# Reading a minibinder's interface with ATP:cob(I)alamin adenosyltransferase

The target is ATP:cob(I)alamin adenosyltransferase from the Terrabacteria group: MTTTTPATYVRTVQTMTYAAGRAAVDAALERAAEIGIAVNVAVTDPSGALLAFARMDGAPLLSSGIAQDKAWTVSAFNGIATHEFFGLIEDEPALREGIVHRDRLVVFGGGVPVRVDGVLVGAVGVSGGSAEQDREIAEAGAAAVATPD

The starting design is a 91-residue minibinder: GDEEILDEVEEILKNPFLTDEDIEELLDKEQELIDRLEKKIKEKGGSEARKKALELLKKFLKFMKTNFKHGELNEDGFEIMYRMLEIELAQ

A model of the two together, with the target as the first chain:
Amino acid sequence: MTTTTPATYVRTVQTMTYAAGRAAVDAALERAAEIGIAVNVAVTDPSGALLAFARMDGAPLLSSGIAQDKAWTVSAFNGIATHEFFGLIEDEPALREGIVHRDRLVVFGGGVPVRVDGVLVGAVGVSGGSAEQDREIAEAGAAAVATPD
Amino acid sequence: GDEEILDEVEEILKNPFLTDEDIEELLDKEQELIDRLEKKIKEKGGSEARKKALELLKKFLKFMKTNFKHGELNEDGFEIMYRMLEIELAQ
Repeated sequence: MTTTTPATYVRTVQTMTYAAGRAAVDAALERAAEIGIAVNVAVTDPSGALLAFARMDGAPLLSSGIAQDKAWTVSAFNGIATHEFFGLIEDEPALREGIVHRDRLVVFGGGVPVRVDGVLVGAVGVSGGSAEQDREIAEAGAAAVATPD
Repeated sequence: GDEEILDEVEEILKNPFLTDEDIEELLDKEQELIDRLEKKIKEKGGSEARKKALELLKKFLKFMKTNFKHGELNEDGFEIMYRMLEIELAQ
């Protein structure tokens, strides 16, 4: 493309279907049950909009918002997992403290991207256990939809 | 300098609707800021934490460019990157 195109008001996006979002939720819930903990699971599209959500019986209500914010955060990071983001900034207080002023940013584990053939189609956020447990459950959810690249 | 490019990014981000041309300009300017941060670290040194932050910023921009090509760029990423770059370049 040798020239700049004029502004347009419409574009095409690729996103996870609702059916895929439910499959991701179901897989995450299955993993949480295997671990023996109660969690909240949220699945978002690439824009960060909520696509599917479940709260297990006994999962803390506060974790409902946190699960959603983790999934939103992955979308806002354009596909960087929350544990990966935290691991890269954990030793830089100015950056770590400065970016958490964003209302929804959650930079600790439990948010992971969903990719199909290298394309970011959404994210899974999990909250209710430890950061490591939340990450494992979110990864199980993402794996139900994701394809290797 | 740094402040001029940061001001240009901030000004584009004030638009309530970003055209594809605006997005391409933002990606270019954010790349330029990352390149400037990298140069500062190479010339003046930097902590391991600052080097890790640079690594994260490079990955973040790479994902934004890839997502733009695929039609699923999340534009919230620009403000997050702007904030990260503003913090890192001030050091």

The binder's helices 3 and 4 cover a hydrophobic patch formed by the target's Ala76, Phe77, Ile80, Phe85, Leu88 and Leu95. Around it lie the target's polar Asn78 and charged Glu84, Asp91, Glu92, Arg102 and Arg115, while the loop joining the two helices reaches toward target Pro46. All structures and outcomes here are computed, and none comes from an assay.

Each variant is made from the running best and compared with it, beginning with the starting design.

## The two helices and their connecting loop

Would I80Y/E88K, both in helix 4, be considered an affinity-maturing change? No, it is predicted to erode affinity severely. The binder's Ile80 normally rests against target Ala76 and Phe77, where a larger, more polar tyrosine may fit poorly. E88K would be expected to relieve repulsion from target Glu92, but the variant cannot be placed reliably on the target, and neither mutation can be judged separately.

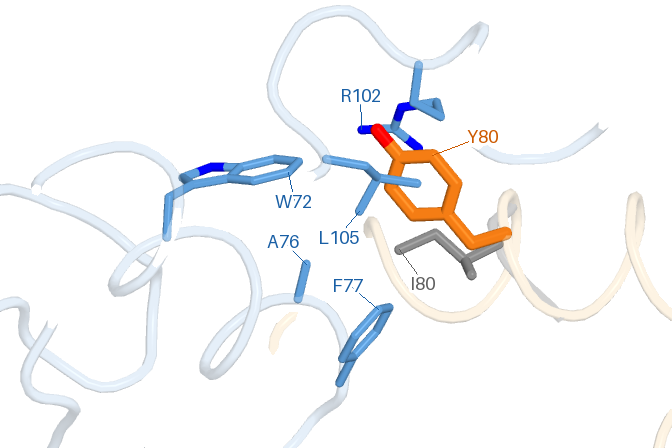
I80Y is overlaid on the earlier pose, with the old side chain in gray, the new in orange, and target residues including Ala76 and Phe77 in blue. In every panel, a dashed line is a polar contact in that particular model; only those that persist from model to model count as bonds in the text.

True or false: relative to the running best, A49S/L73E/N74M would favor binding. False; it is predicted to disfavor binding strongly. In the starting binder, Ala49 on helix 3 touches target Asp91, and the loop's Leu73 only grazes target Arg11 and Asn78. Its neighbor Asn74 hydrogen-bonds to the backbone of target Ser75 and, through its own backbone, to target Asn78. Methionine lacks asparagine's amide, a plausible source of trouble, though no dependable pose emerges to test that idea.

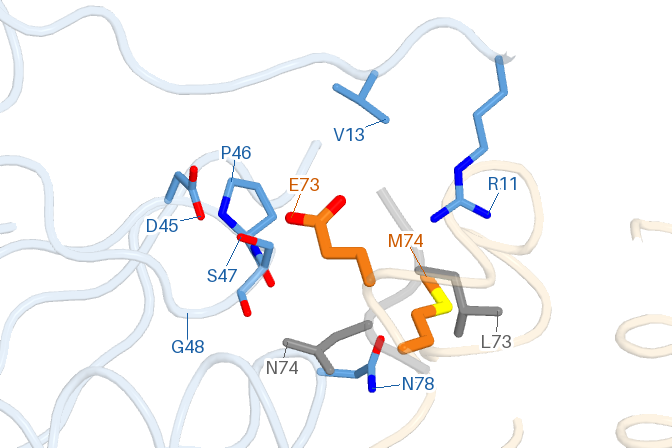
L73E and N74M are overlaid on the earlier pose near target Arg11, Pro46, Ser47 and Asn78.

How does L56M/K59D, on helix 3, compare with the running best? It probably underperforms by a wide margin. Binder Leu56 sits among target Ile80, Phe85 and Leu88, and binder Lys59 forms a salt bridge with target Glu84. The variant's placement is uncertain. Methionine remains hydrophobic, whereas aspartate would face another acid, so the charge reversal is the likelier culprit.

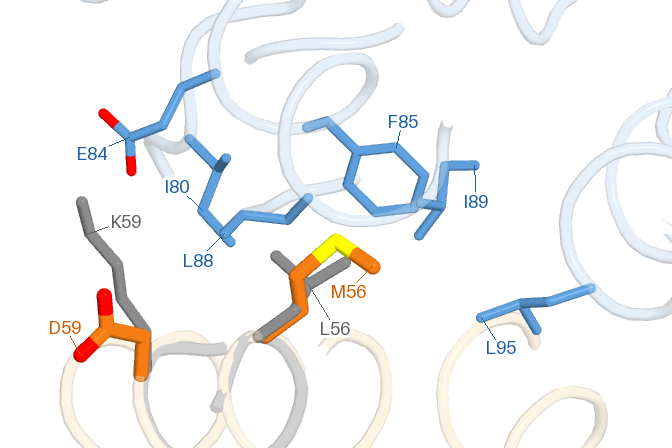
L56M and K59D are overlaid on the earlier pose beside target Ile80, Glu84, Phe85 and Leu88.

Would A53R/L56R, on the same helix, mature affinity? No, predicted affinity falls sharply. Binder Ala53 lies just within reach of target Leu88, Glu92 and Leu95, one turn from binder Leu56. Although the target has acids nearby, two long, charged arginines probably crowd a surface that is mostly hydrophobic. No convincing complex results.

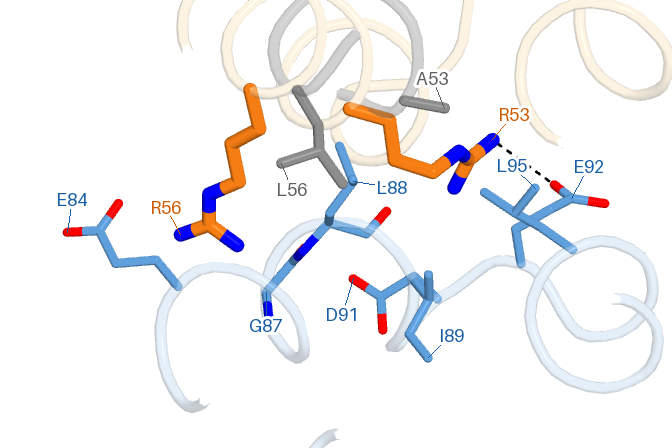
A53R and L56R appear with target Glu84, Leu88, Asp91, Glu92 and Leu95.

## Around the target's Ala76 to Asn78

True or false: F63N, in helix 3, would favor binding. True; predicted binding improves, and this variant becomes the running best. Binder Phe63 lies against target Asn78, Gly79, Ile80 and Arg115. The smaller asparagine keeps the contact with Asn78 and adds a hydrogen bond to its backbone, suggesting that this target loop rewards a compact polar partner over a broad ring. Elsewhere, binder Phe60 gains contact with target Phe85, while binder Glu72 leaves target Pro46.

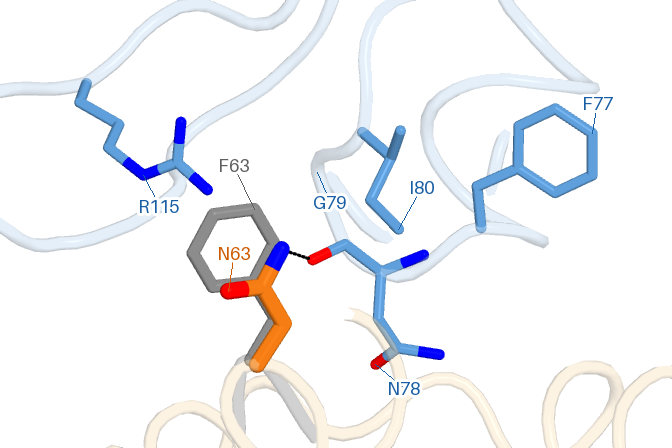
F63N is shown beside target Asn78, Gly79, Ile80 and Arg115.

How does E55A/D76F fare against the new running best? It probably performs much worse. Binder Glu55, on helix 3, only brushes target Leu88, and alanine makes no lasting contact. On helix 4, Asp76 touches target Ala76 and pairs with target Arg102; phenylalanine touches both and target Leu105, but cannot form the salt bridge. Some contacts appear elsewhere, while binder Lys52 loses target Leu88 and binder Glu72 loses target Gln14. The added packing apparently cannot repay these losses.

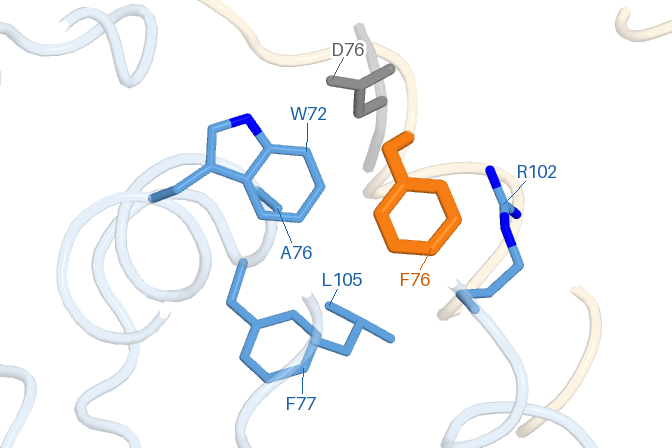
D76F is shown with target Ala76, Arg102 and Leu105.

Would N63Y/E88K count as affinity maturation? No, the prediction is a large loss of affinity. Tyrosine puts a bulky ring where binder Asn63 bonds to the backbone of target Asn78, and the variant has no trustworthy pose. E88K has now appeared in two poor variants, so its appealing charge match with target Glu92 remains unsupported, though its partners could explain both results.

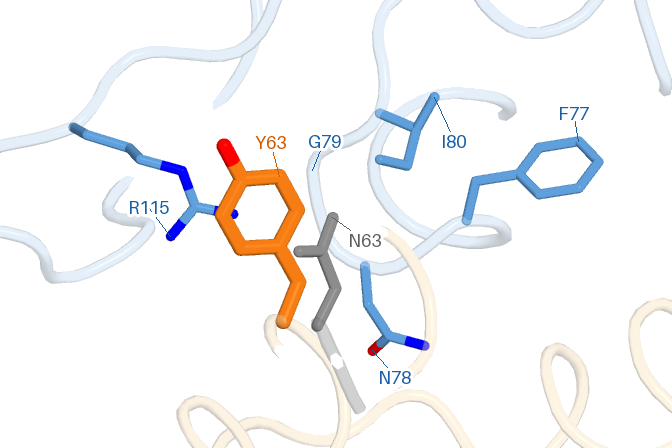
N63Y appears next to target Asn78, Gly79, Ile80 and Arg115.

True or false: M64K, in helix 3, would favor binding. False; modelled binding is far weaker. Binder Met64 leans on target Asn78, and with lysine there, no clear binding arrangement is found. The side chains are similar in length, so the likely problem is a charge in a place that suits neutral packing.

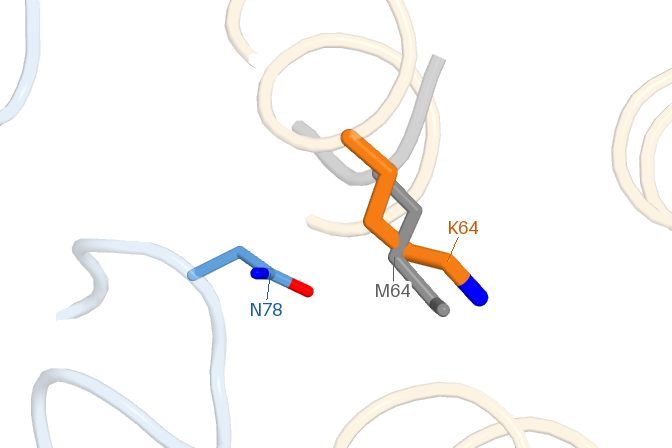
M64K is shown with target Asn78.

What does G77L, in helix 4, do to this binder? It probably leaves it far behind the running best. Binder Gly77 makes only glancing contact with target Ala76 and Asn78, yet the leucine variant cannot be positioned with any assurance. Having no side chain here may be what lets the helix approach closely.

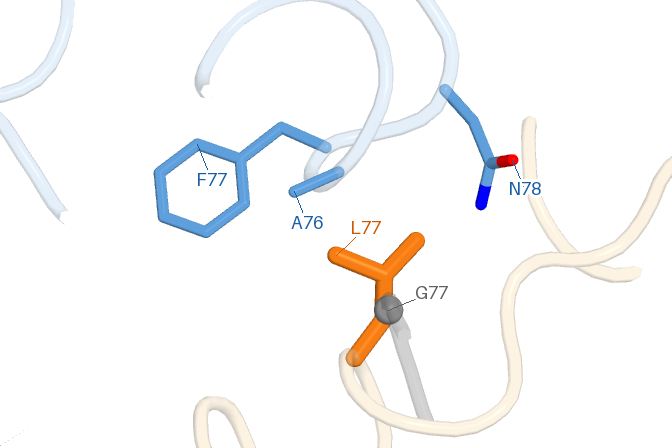
G77L appears beside target Ala76, Phe77 and Asn78.

## The face of helix 3

Would K52Q/K59Y be an affinity-maturing change? No, it is expected to erode affinity greatly. The binder's Lys52 and Lys59 form salt bridges with target Asp91 and Glu84, respectively, and both bridges disappear. The glutamine merely skims target Gly87 and Leu88, the tyrosine retains only target Ile80, and binder Phe60 loses target Phe85. Charge pairing along this edge appears to matter.

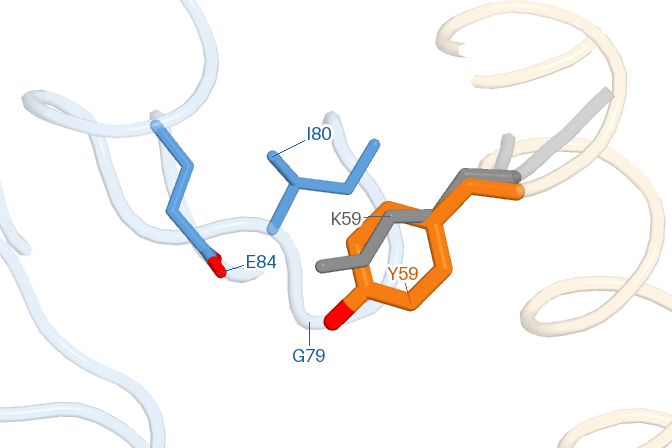
K59Y is shown with target Gly79, Ile80 and Glu84.

True or false: F60S would favor binding to the target. False; predicted binding suffers badly. Binder Phe60 nestles against target Phe77, Ile80 and Phe85. Small, polar serine would presumably leave a hollow in this hydrophobic cluster, and the variant settles into no reliable pose.

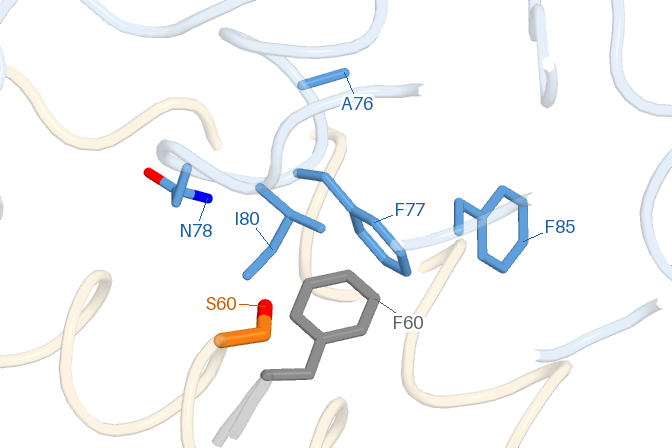
F60S appears among target Phe77, Ile80 and Phe85.

How does K52G/K59S measure up to the running best? It probably falls far short. Neither replacement can form a salt bridge with target Asp91 or Glu84, or match the lysines' reach to target Leu88 and Ile80. Glycine may also loosen the helix. The new contacts are unresolved, but removing both lysines has now fared poorly with two sets of replacements.

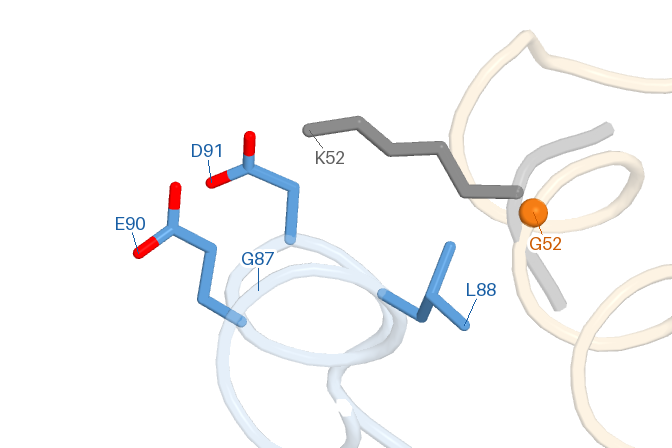
K52G is shown near target Leu88 and Asp91.

## The connecting loop and the flanks of the site

Would H70L/E72V, where helix 3 runs into the loop, mature affinity? Yes, predicted affinity rises, and these mutations join F63N in the running best. Leucine keeps histidine's contact with target Val119. Valine gives up glutamate's contact with target Val13 and its hydrogen bond to the target's Gln14 backbone, but still touches Gln14 and Val119 and adds target Pro46. Binder Asn74 also gains hydrogen bonds to the backbones of target Pro46 and Ser47, so the pair may help the loop seat better.

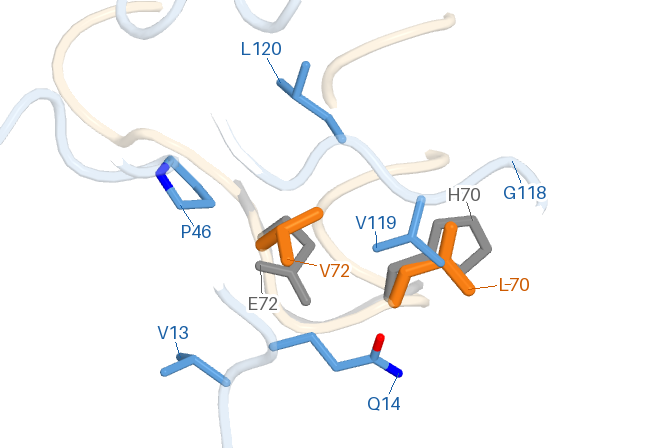
H70L and E72V appear with target Gln14, Pro46 and Val119.

True or false: F60M/N63K, on helix 3, would favor binding. False; it is computed to be strongly unfavorable. Methionine preserves phenylalanine's contacts with target Phe77 and Ile80. Lysine touches target Gly79 and Ile80, but forfeits the hydrogen bond to target Asn78 and brings positive charge close to target Arg115, making it the stronger suspect. The helix also loses packing against target Glu84 and Leu88.

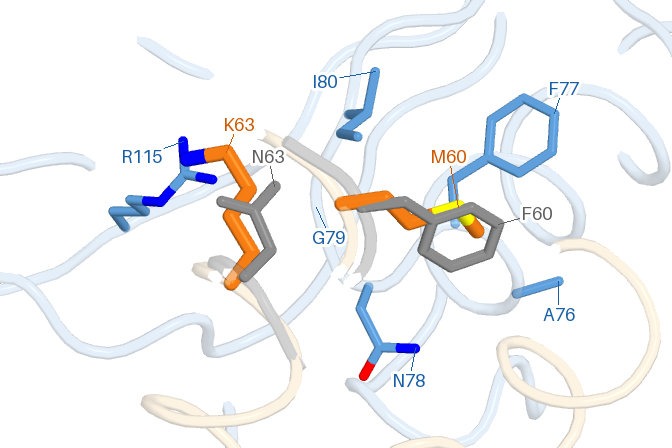
F60M and N63K are shown with target Phe77, Asn78, Ile80 and Arg115.

How does A49M, early in helix 3, affect the binder? It probably underperforms the running best. Alanine touches target Asp91 and Glu92, whereas methionine touches target Leu88 and Asp91. Binder Ala53 gains contact with target Leu88, but binder Lys52, Lys59 and Val72 lose packing against target Leu88, Glu84 and Val119, respectively. The longer side chain may nudge the helix out of place.

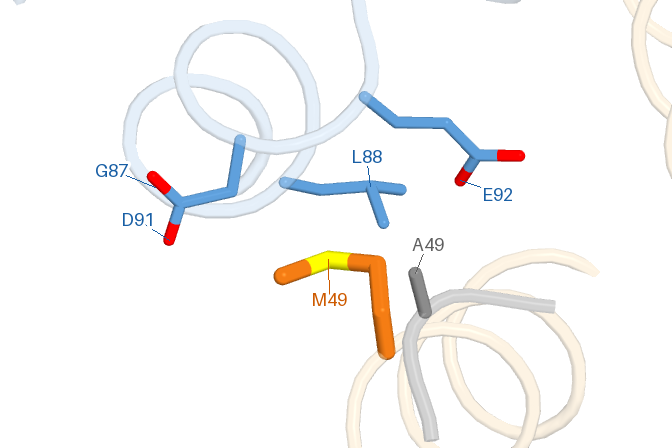
A49M appears beside target Leu88, Asp91 and Glu92.

Would L18D/E79D/Q91Y be considered affinity-maturing? No, expected affinity drops steeply. Binder Leu18, in an earlier loop, lightly touches target Arg11; Glu79 on helix 4 pairs with target Arg102; and the binder's terminal Gln91 hydrogen-bonds to target Glu92. Shortening the acid could strain the salt bridge, and tyrosine could disrupt the hydrogen bond, but without a credible pose the cause stays open.

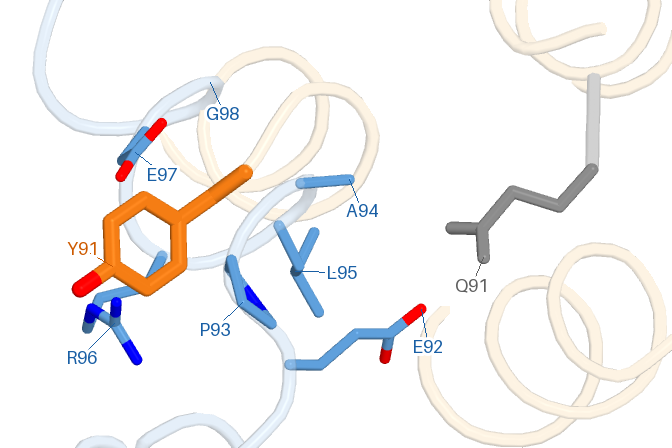
Q91Y is overlaid on the earlier pose near target Glu92, Ala94 and Leu95.

## The hydrophobic patch and its neighbors

True or false: L56F/L70H/V72T would favor binding. True; it is predicted to bind better and becomes the running best. Phenylalanine meets the same target Ile80, Phe85 and Leu88 as leucine, perhaps filling the space more fully. Threonine keeps target Gln14 and Pro46 and trades target Val119 for Leu120, hydrogen-bonding to its backbone. The binder's restored His70 still touches Val119, and both it and binder Gly71 bond through their backbones to target Gln14. Some packing is lost elsewhere, and no single mutation can take the credit.

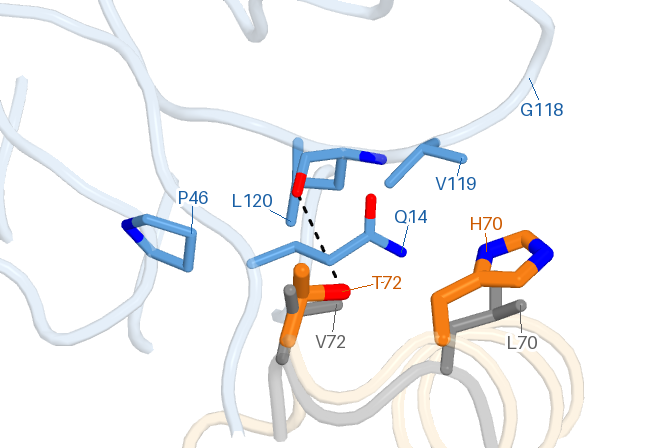
L70H and V72T are shown with target Gln14, Pro46, Val119 and Leu120.

How does F56V/N67E, on helix 3, compare with this running best? It probably does far worse. Valine keeps target Phe85 and Leu88 but no longer reaches target Ile80. Glutamate gains a salt bridge with target Arg115 at the price of asparagine's hydrogen bonds to target Asn78. Contacts form with target Ala76, while others with target Thr8 and Arg11 vanish. The gains seem insufficient to replace the lost packing and polar bonds.

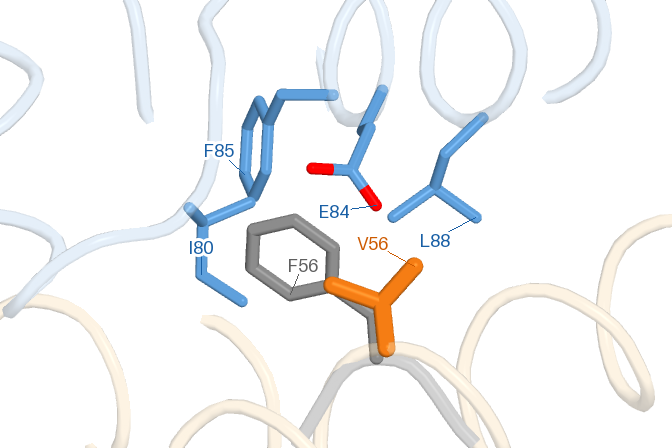
F56V appears with target Ile80, Phe85 and Leu88.

Would F60M/M84F, spanning helices 3 and 4, mature affinity? No, predicted affinity stays about flat, and the running best is unchanged. Binder Met60 retains target Phe77 and Ile80, while binder Phe84 keeps target Phe85 and Leu95 and exchanges target Ile99 for Leu88. Binder Phe17 loses target Thr8. These positions appear to tolerate a swap of large hydrophobic side chains, at least when made together.

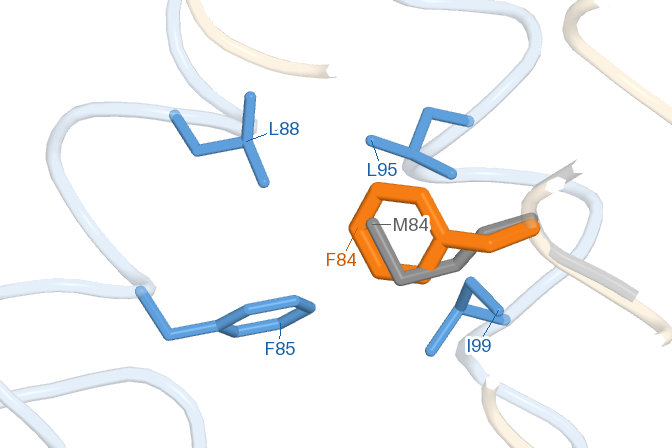
M84F is shown among target Phe85, Leu88, Leu95 and Ile99.

## The interface as a whole

The overall best design carries L56F/F63N/E72T and is predicted to bind far better than the start: GDEEILDEVEEILKNPFLTDEDIEELLDKEQELIDRLEKKIKEKGGSEARKKALEFLKKFLKNMKTNFKHGTLNEDGFEIMYRMLEIELAQ

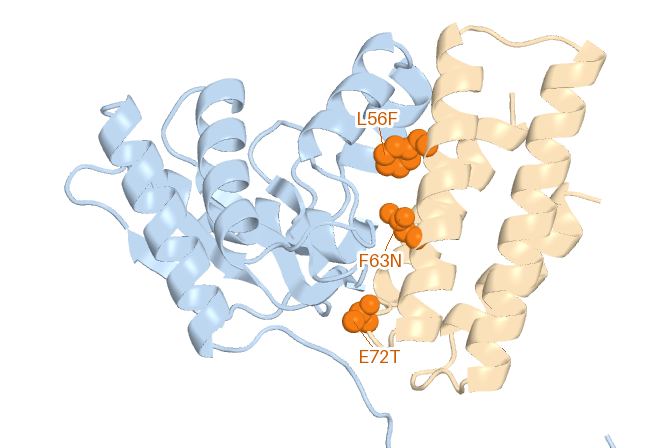
The whole complex shows the target in pale blue and the binder in pale orange, with side chains that differ from the start as orange spheres.

The predictions favor large hydrophobic side chains at binder positions 56, 60 and 84, covering the target's Phe77, Ile80, Phe85, Leu88 and Leu95 with help from the binder's Ile80 and Ile87. They also favor keeping the binder's Met64 uncharged and its Ala49 and Gly77 small.

Against the target's loops, they favor compact hydrogen-bonding residues: binder Asn63, Asn67 and Asn74 around target Asn78, and binder Thr72 beside target Leu120. At the rim, the better-ranked variants keep binder Lys52 and Lys59 near target Asp91 and Glu84, and binder Asp76 and Glu79 near target Arg102. Of these polar positions, only 63 is tested by a lone mutation.

The predictions argue against putting charged or small polar residues into the hydrophobic patch, adding bulk where the helices approach the target closely, placing a positive charge beside target Arg115, and trading salt bridges for aromatic packing.